The target is competence protein ComFB from unclassified Candidatus Omnitrophota: MSMTVSTKKISKQGGLFNYMEELADYCLNDLLTEYKGQRFSDTSRQDIKALALNRLWPMYTTTPAGRNFLKKIVTEDDVENDVVRELRVAIDKVRQNPRG

The starting binder is a nanobody, numbered sequentially along its chain: QVQLQESGGGLVQAGGSLRLSCAASERLSSIKTVGWFRQGPGKEREFAAAIAWITGNTYYADSVKGRFTISRDNDKNTVYLQMNSLKPDDTAVYYCAASRSLSRAEAPYPESYDYWGQGTQVTVSS

The two are predicted to dock like this:
């Protein structure tokens, strides 16, 4: 069963979301500071995130309490390194294939 | 530190079912992925299935998809592999393994796993 998640809608109103999308956004925004002078379109940013997220386990939840639980686990573990690694691979793929 | 013990192996007729268990000696701190691998006679160790420990999401090798089901019981620190519609080709030593990695893409690769059980023999007769 495929579940669609919008972090903006879900974090404000509840519903189903994948916490990994929020983490990937955070990590990508930080990671892109290493690419000074390069501009990534909104489409490229979404392509990068999709490629990375498809290689990572999802973390679906439906409640603010569940989100806080997942955040605690992520903070206590080395999860960001896994996410950053997949984002770097995705950035390289998107840069090498700018037309898609 | 983490010790994994497989159980539930044995002899079963083709078409039959068997359930394997993988029990951890202690809570799986920092473990993100648990997988089942198998090694048939004269073959390399082959991926069968993996589960995300935190959320229960699963991933299967094509050769077992639809016949095997991986699941977990967090309270018992145990992962299960339900094997249905068994074939002689499923004969192998089955290994449980655990990884600190959140990468689903790396789950099929034995080198991504930090801890391994000793294995349990499954033999499927015709």
């Amino acid at each position: 069963m495929s579940m669609t998640v919008s972090t903006k809608k879900i974090s404000k109103q509840g519903g189903l979301f994948n916490y990994m999308e929020e983490l990937a956004d955070y990590c990508l925004n930080d990671l892109l500071t290493e690419y000074k002078g390069q501009r990534f379109s909104d489409t490229s940013r979404q392509d990068i995130k999709a490629l990375a997220l498809n290689r990572l386990w999802p973390m679906y939840t439906t409640t603010p309490a569940g989100r806080n639980f997942l955040k605690k686990i992520v903070t206590e573990d080395d999860v960001e390194n896994d996410v950053v690694r997949e984002l770097r691979v995705a950035i390289d793929k998107v840069r090498q294939n700018p037309r898609g | 530190q983490v010790q994994l013990q497989e159980s539930g192996g044995g002899l079963v007729q083709a078409g039959g079912s068997l359930r394997l268990s993988c029990a951890a000696s202690e809570r799986l701190s920092s473990i993100k992925t648990v997988g089942w691998f198998r090694q048939g006679p004269g073959k390399e160790r082959e991926f069968a299935a993996a589960i995300a420990w935190i959320t229960g999401n699963t991933y299967y090798a094509d050769s077992v998809k639809g016949r095997f089901t991986i699941s977990r019981d967090n309270d018992k620190n145990t992962v299960y592999l339900q094997m249905n519609s068994l074939k002689p080709d499923d004969t192998a030593v089955y290994y449980c393994a655990a990884s600190r990695s959140l990468s689903r893409a790396e789950a099929p690769y034995p080198e991504s796993y930090d801890y391994w059980g000793q294995g349990t023999q499954v033999t499927v007769s015709s």

All structures and binding changes here are computed rather than measured, reflecting how a structure prediction model rates each mutant's interface.

## R104→E

The binder's R104, in CDR3, hydrogen-bonds to the backbone of target N54 and R55 and rests against W57. What happens if R104→E reverses its charge?

The mutant is predicted to bind far more weakly, with no reliable bound arrangement. Glutamate probably cannot replace arginine as a donor to the target's backbone.

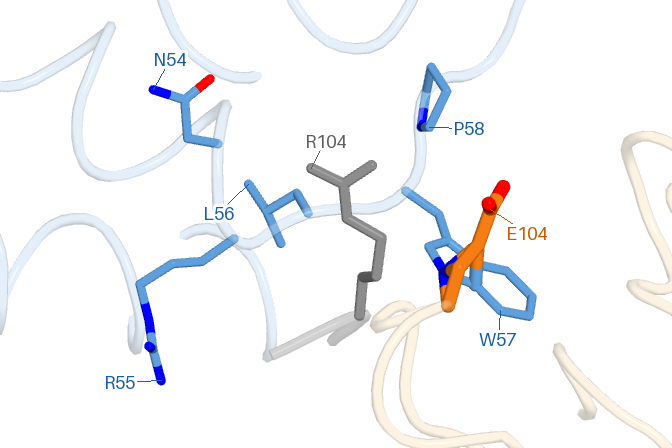
R104→E near target N54, R55 and W57, with the old side chain gray, the new one orange and target residues blue. These views use one predicted model apiece and draw its polar contacts as dashes; the text goes by what most predictions agree on, which may be fewer bonds.

## S103→R

The binder's S103 hydrogen-bonds to target E86. How does the longer, charged side chain of S103→R fare?

It is predicted to bind more tightly and becomes the incumbent. Arginine forms a salt bridge with target E86 and lies against D82 and R85, while binder R104 gains contact with target L56. These gains apparently outweigh the nearby positive charges of target R55 and R85.

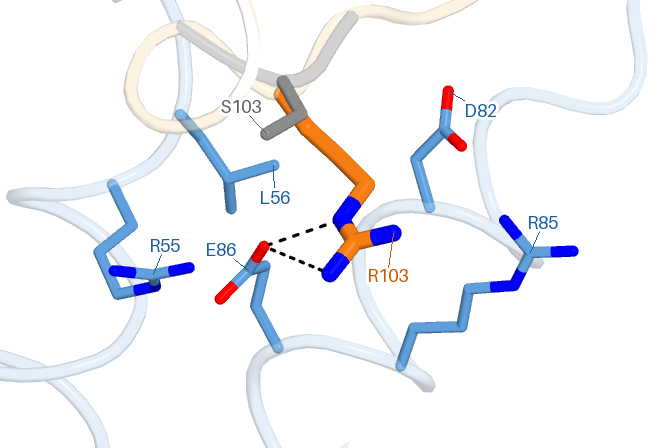
S103→R with target R55, D82, R85 and E86.

## A105→D

The binder's A105 touches target R55, and their backbones share a hydrogen bond. What does placing an acid here with A105→D do?

The predicted effect is negative. Aspartate adds a salt bridge to target R55, but binder L102 and R103 lose contacts with target D82, and binder K32 switches its salt bridge from D77 to D82. The rearrangement seems to cost more than the new pair provides.

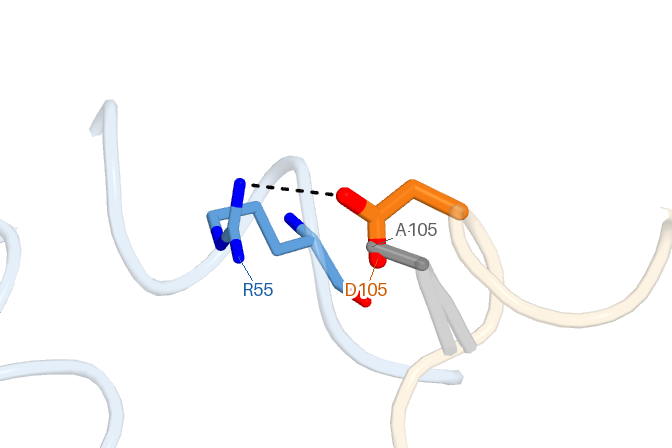
A105→D beside target R55.

## S101→N

The binder's S101 only grazes target W57 and D82. Does the larger amide of S101→N change anything?

The mutation is predicted to be deleterious. Asparagine hardly engages target D82, and binder R103 loses its salt bridge to target E86, suggesting that the extra bulk disturbs the loop.

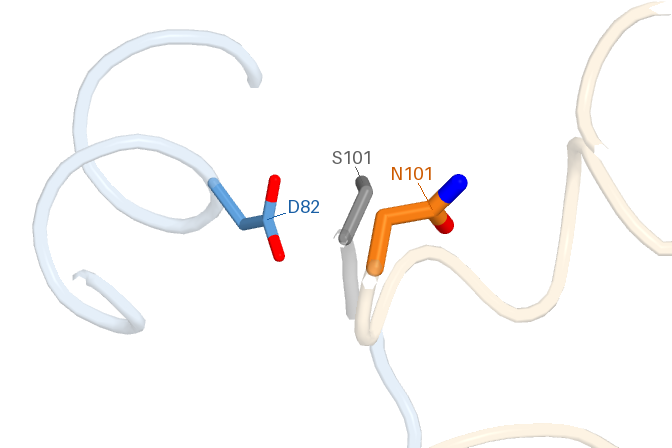
S101→N beside target D82.

## I31→K

In the binder's CDR1, I31 has no consistent target contact. What comes of I31→K?

Predicted binding weakens. Lysine finds no steady partner either. Binder N57 gains a hydrogen bond to target P58, but binder K32 loses its salt bridge to target D77 and binder L102 its contact with target M20, so the effect is probably indirect.

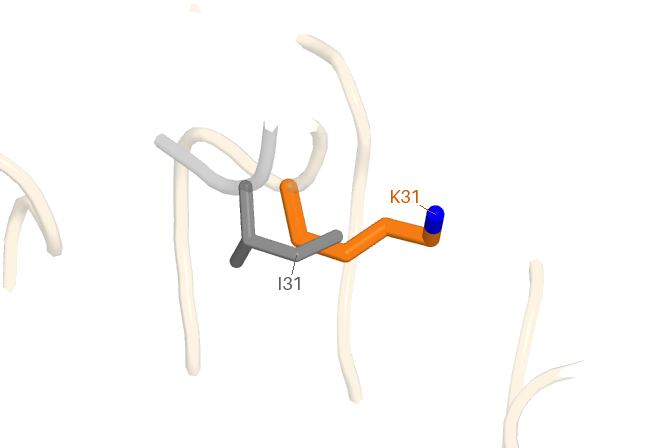
I31→K, with no target residue close enough to draw.

## L102→P

The binder's L102 nestles among target M20, W57, M59 and V79, and its backbone hydrogen-bonds to W57 and D82. How does the site respond to L102→P?

The predicted effect is strongly negative, and the model finds no convincing complex. Proline lacks an amide hydrogen and restricts the backbone, which likely disrupts that bonding.

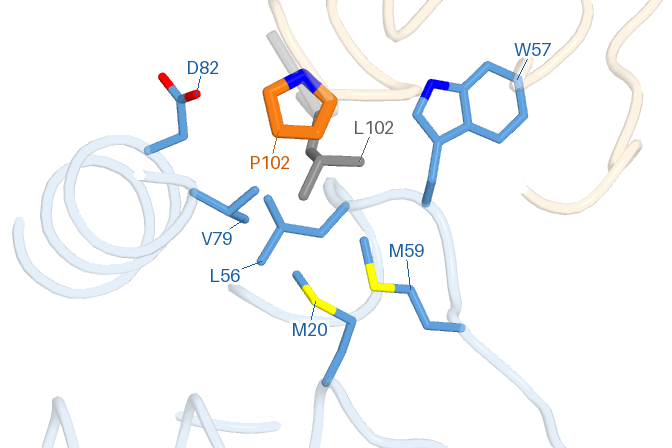
L102→P among target M20, W57, M59, V79 and D82.

## S29→Y

The binder's S29, in CDR1, just brushes target D77. What does an aromatic ring bring in S29→Y?

This mutant is predicted to bind more weakly. Tyrosine only skims target I73, while binder K32 stops packing against target D77. The ring may unsettle CDR1 without offering much in return.

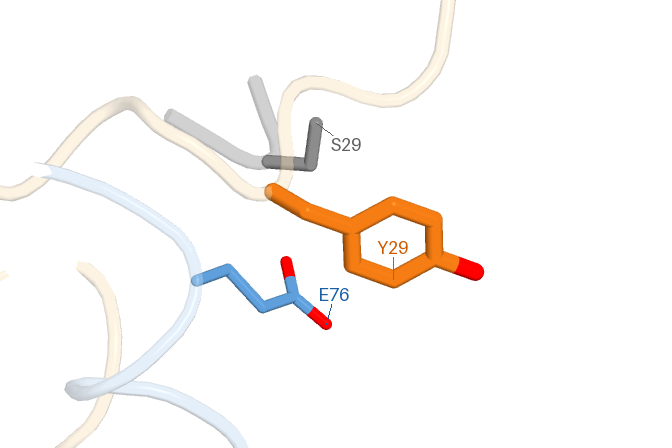
S29→Y near target E76.

## L102→V

The binder's L102 touches target M20, W57, M59 and V79. What if L102→V shortens it?

The mutant is predicted to bind much more tightly and becomes the incumbent, retaining R103. Valine keeps the backbone hydrogen bonds and sits against target M20, V79 and D82. Its branched shape may favor an extended backbone, though the contacts alone do not explain so large a gain.

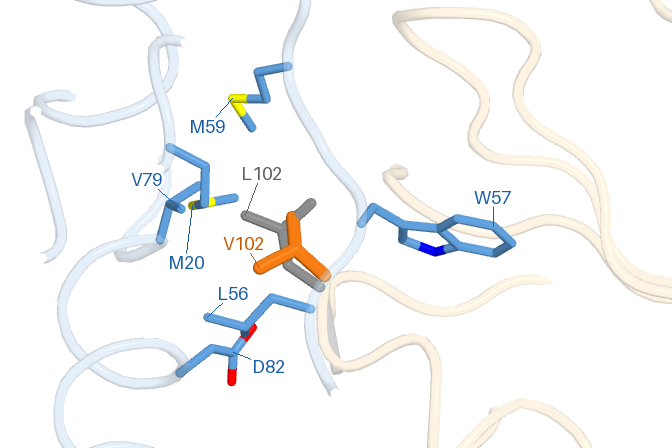
L102→V among target M20, W57, M59, V79 and D82.

## R103→A

The binder's R103 lies along target D82 and R85 and pairs with E86. What follows when R103→A trims it to a methyl group?

The mutation is predicted to be strongly deleterious, leaving no trustworthy docking. Losing both packing and the polar link to target E86, which even the original serine supplies, is a plausible cause.

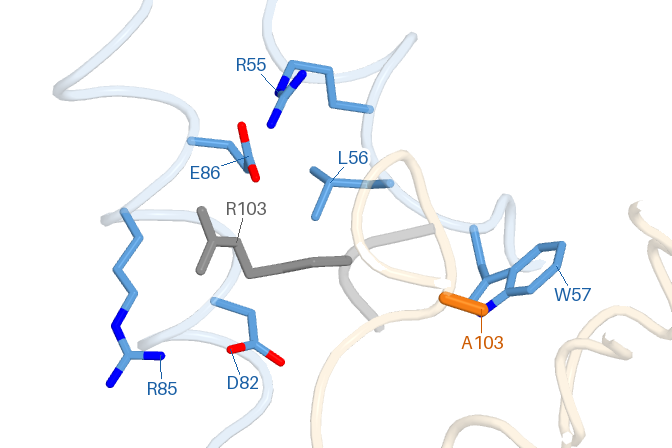
R103→A laid onto the earlier design's pose, with target D82, R85 and E86.

## R103→K

R103→K keeps the binder's positive charge. Can lysine stand in for arginine against target D82, R85 and E86?

The predicted effect is negative. Lysine touches target D82 and E86 without forming the salt bridge, yet remains near positive R85. Binder E106 also loses its salt bridge to target R55. Arginine's reach and shape seem to matter beyond its charge.

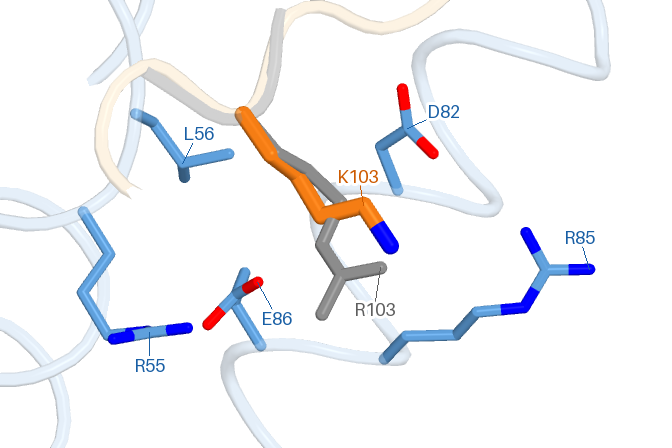
R103→K with target R55, D82, R85 and E86.

## A105→P

The binder's A105 pairs backbone to backbone with target R55. What does stiffening this position with A105→P do?

Predicted binding falls sharply, and the nanobody's placement becomes uncertain. Proline's ring probably prevents the backbone pairing or bends the loop away.

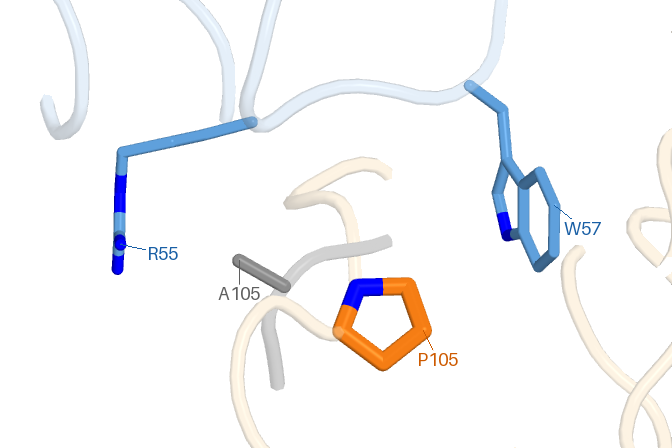
A105→P laid onto the earlier design's pose, with target R55 and W57.

## S101→A

In the incumbent, binder S101 now hydrogen-bonds to target D82. How does removing its hydroxyl with S101→A play out?

The mutant is predicted to bind more weakly. Alanine makes only glancing contact with target W57 and D82. Binder R103 gains a salt bridge to D82 and binder T33 packs against W57, but these apparently cannot offset the lost hydrogen bond.

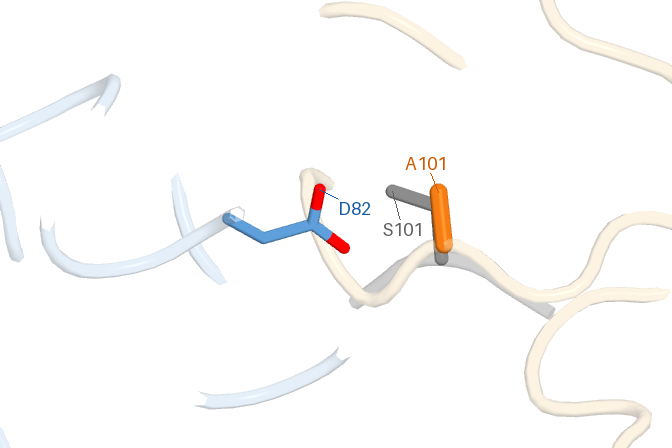
S101→A beside target D82.

## V102→M

The binder's V102 contacts target M20, V79 and D82. What about a longer, flexible side chain, V102→M?

The mutation is predicted to be neutral, so valine stays. Methionine preserves the backbone bonds and meets target W57, M59, V79 and D82, while binder S101 loses its bond to D82. Gains and losses may simply cancel.

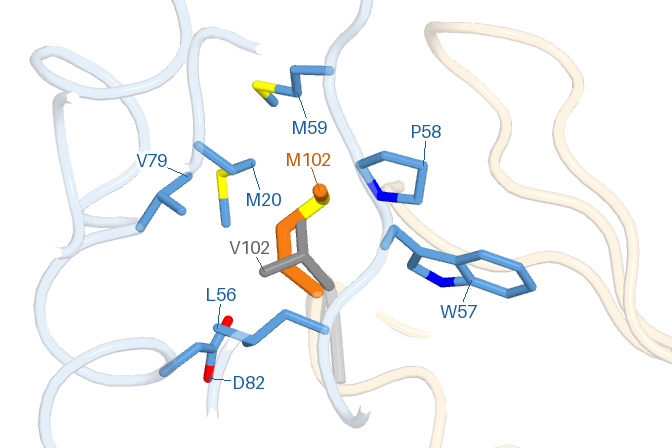
V102→M among target M20, W57, M59, V79 and D82.

## T33→W

The binder's T33, in CDR1, hydrogen-bonds to target W57. What happens when T33→W puts one tryptophan beside another?

The predicted effect is strongly negative, with no dependable binding mode. Target W57 is already surrounded by binder side chains, so a large ring probably crowds it while also removing threonine's hydrogen bond.

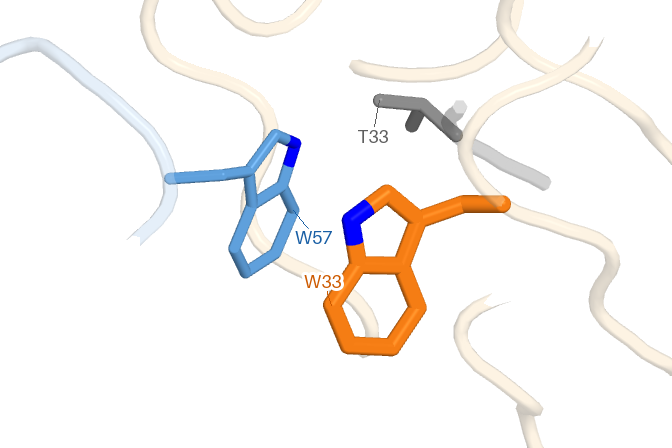
T33→W beside target W57.

## K32→Y

The binder's K32 forms a salt bridge with target D77. How does trading charge for a ring in K32→Y turn out?

Predicted binding is about the same, and the incumbent keeps lysine. Tyrosine hydrogen-bonds to the backbone of target I73 and leans on V79, seemingly a fair exchange for the salt bridge.

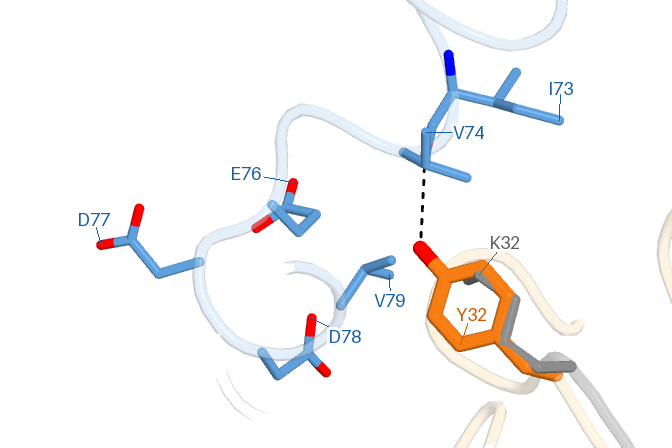
K32→Y with target I73, D77 and V79.

## R104→L

The binder's R104 lies against target L56 and W57 and bonds to the backbone of N54 and R55. Does a hydrophobic replacement, R104→L, suit this spot?

It is predicted to be highly deleterious, and no well-defined complex emerges. Leucine offers nonpolar surface but presumably cannot make up for the side-chain bond to target N54.

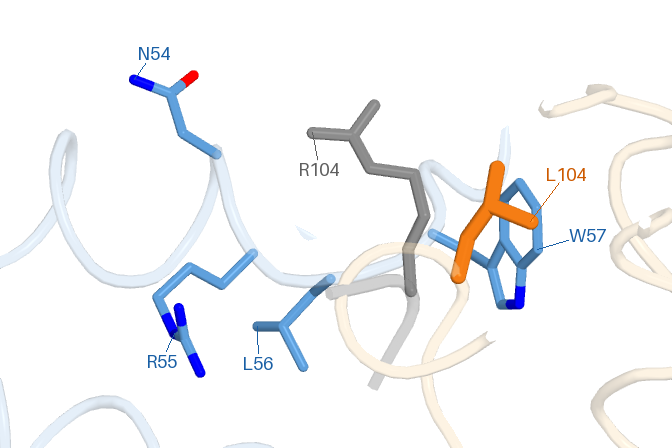
R104→L laid onto the earlier design's pose, with target N54, R55, L56 and W57.

## R104→M

R104→M gives the binder an unbranched side chain closer to arginine's shape. Can it take over the contacts along target N54 to W57?

This mutant is predicted to bind far more weakly and cannot be placed with confidence. Together with glutamate and leucine, it suggests that the position depends on arginine's charged, hydrogen-donating tip.

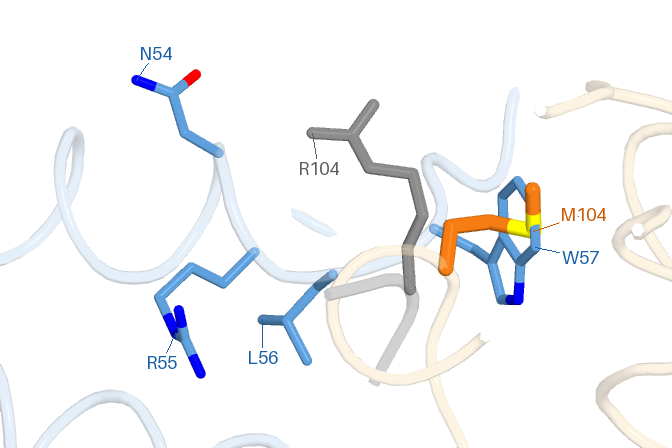
R104→M laid onto the earlier design's pose, with target N54, R55, L56 and W57.

## What the predictions favor

The best design carries S103→R and L102→V: QVQLQESGGGLVQAGGSLRLSCAASERLSSIKTVGWFRQGPGKEREFAAAIAWITGNTYYADSVKGRFTISRDNDKNTVYLQMNSLKPDDTAVYYCAASRSVRRAEAPYPESYDYWGQGTQVTVSS

It is predicted to bind much more tightly than the starting nanobody, although its modelled interface is only moderately confident.

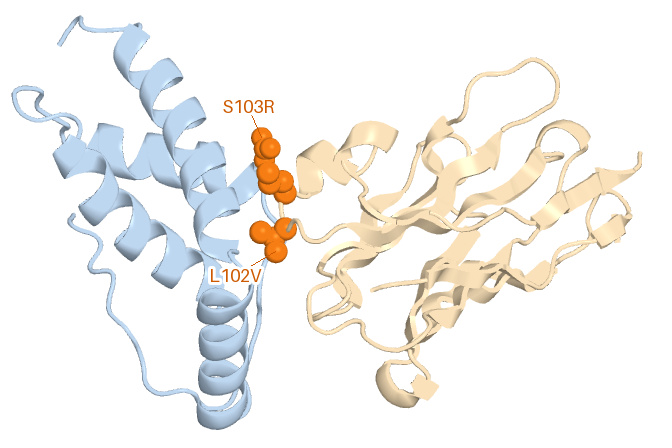
The final complex, with the target pale blue, the binder pale orange and the mutated side chains V102 and R103 as orange spheres.

The predictions favor a CDR3 whose backbone, at positions 102, 104 and 105, pairs with that of target R55 and W57. Position 102 does best with valine or methionine against the hydrophobic patch around target V79. Arginine is preferred at 103, where it reaches target E86, and at 104, where it bonds to the backbone of target N54. Small residues suit the flanks: serine at 101 for target D82, and alanine at 105 against target R55.

Outside CDR3, binder T33 hydrogen-bonds to target W57, which is also cradled by the binder's untested A50, A52, N57 and Y59. Binder position 32 accepts either lysine or tyrosine.

The predictions disfavor proline at binder positions 102 and 105, a bulky ring at 33, and every tested replacement of R103 or R104. Larger side chains at the peripheral positions 29 and 31 also fare worse, as does an acid at 105, whose new salt bridge comes at the expense of contacts elsewhere.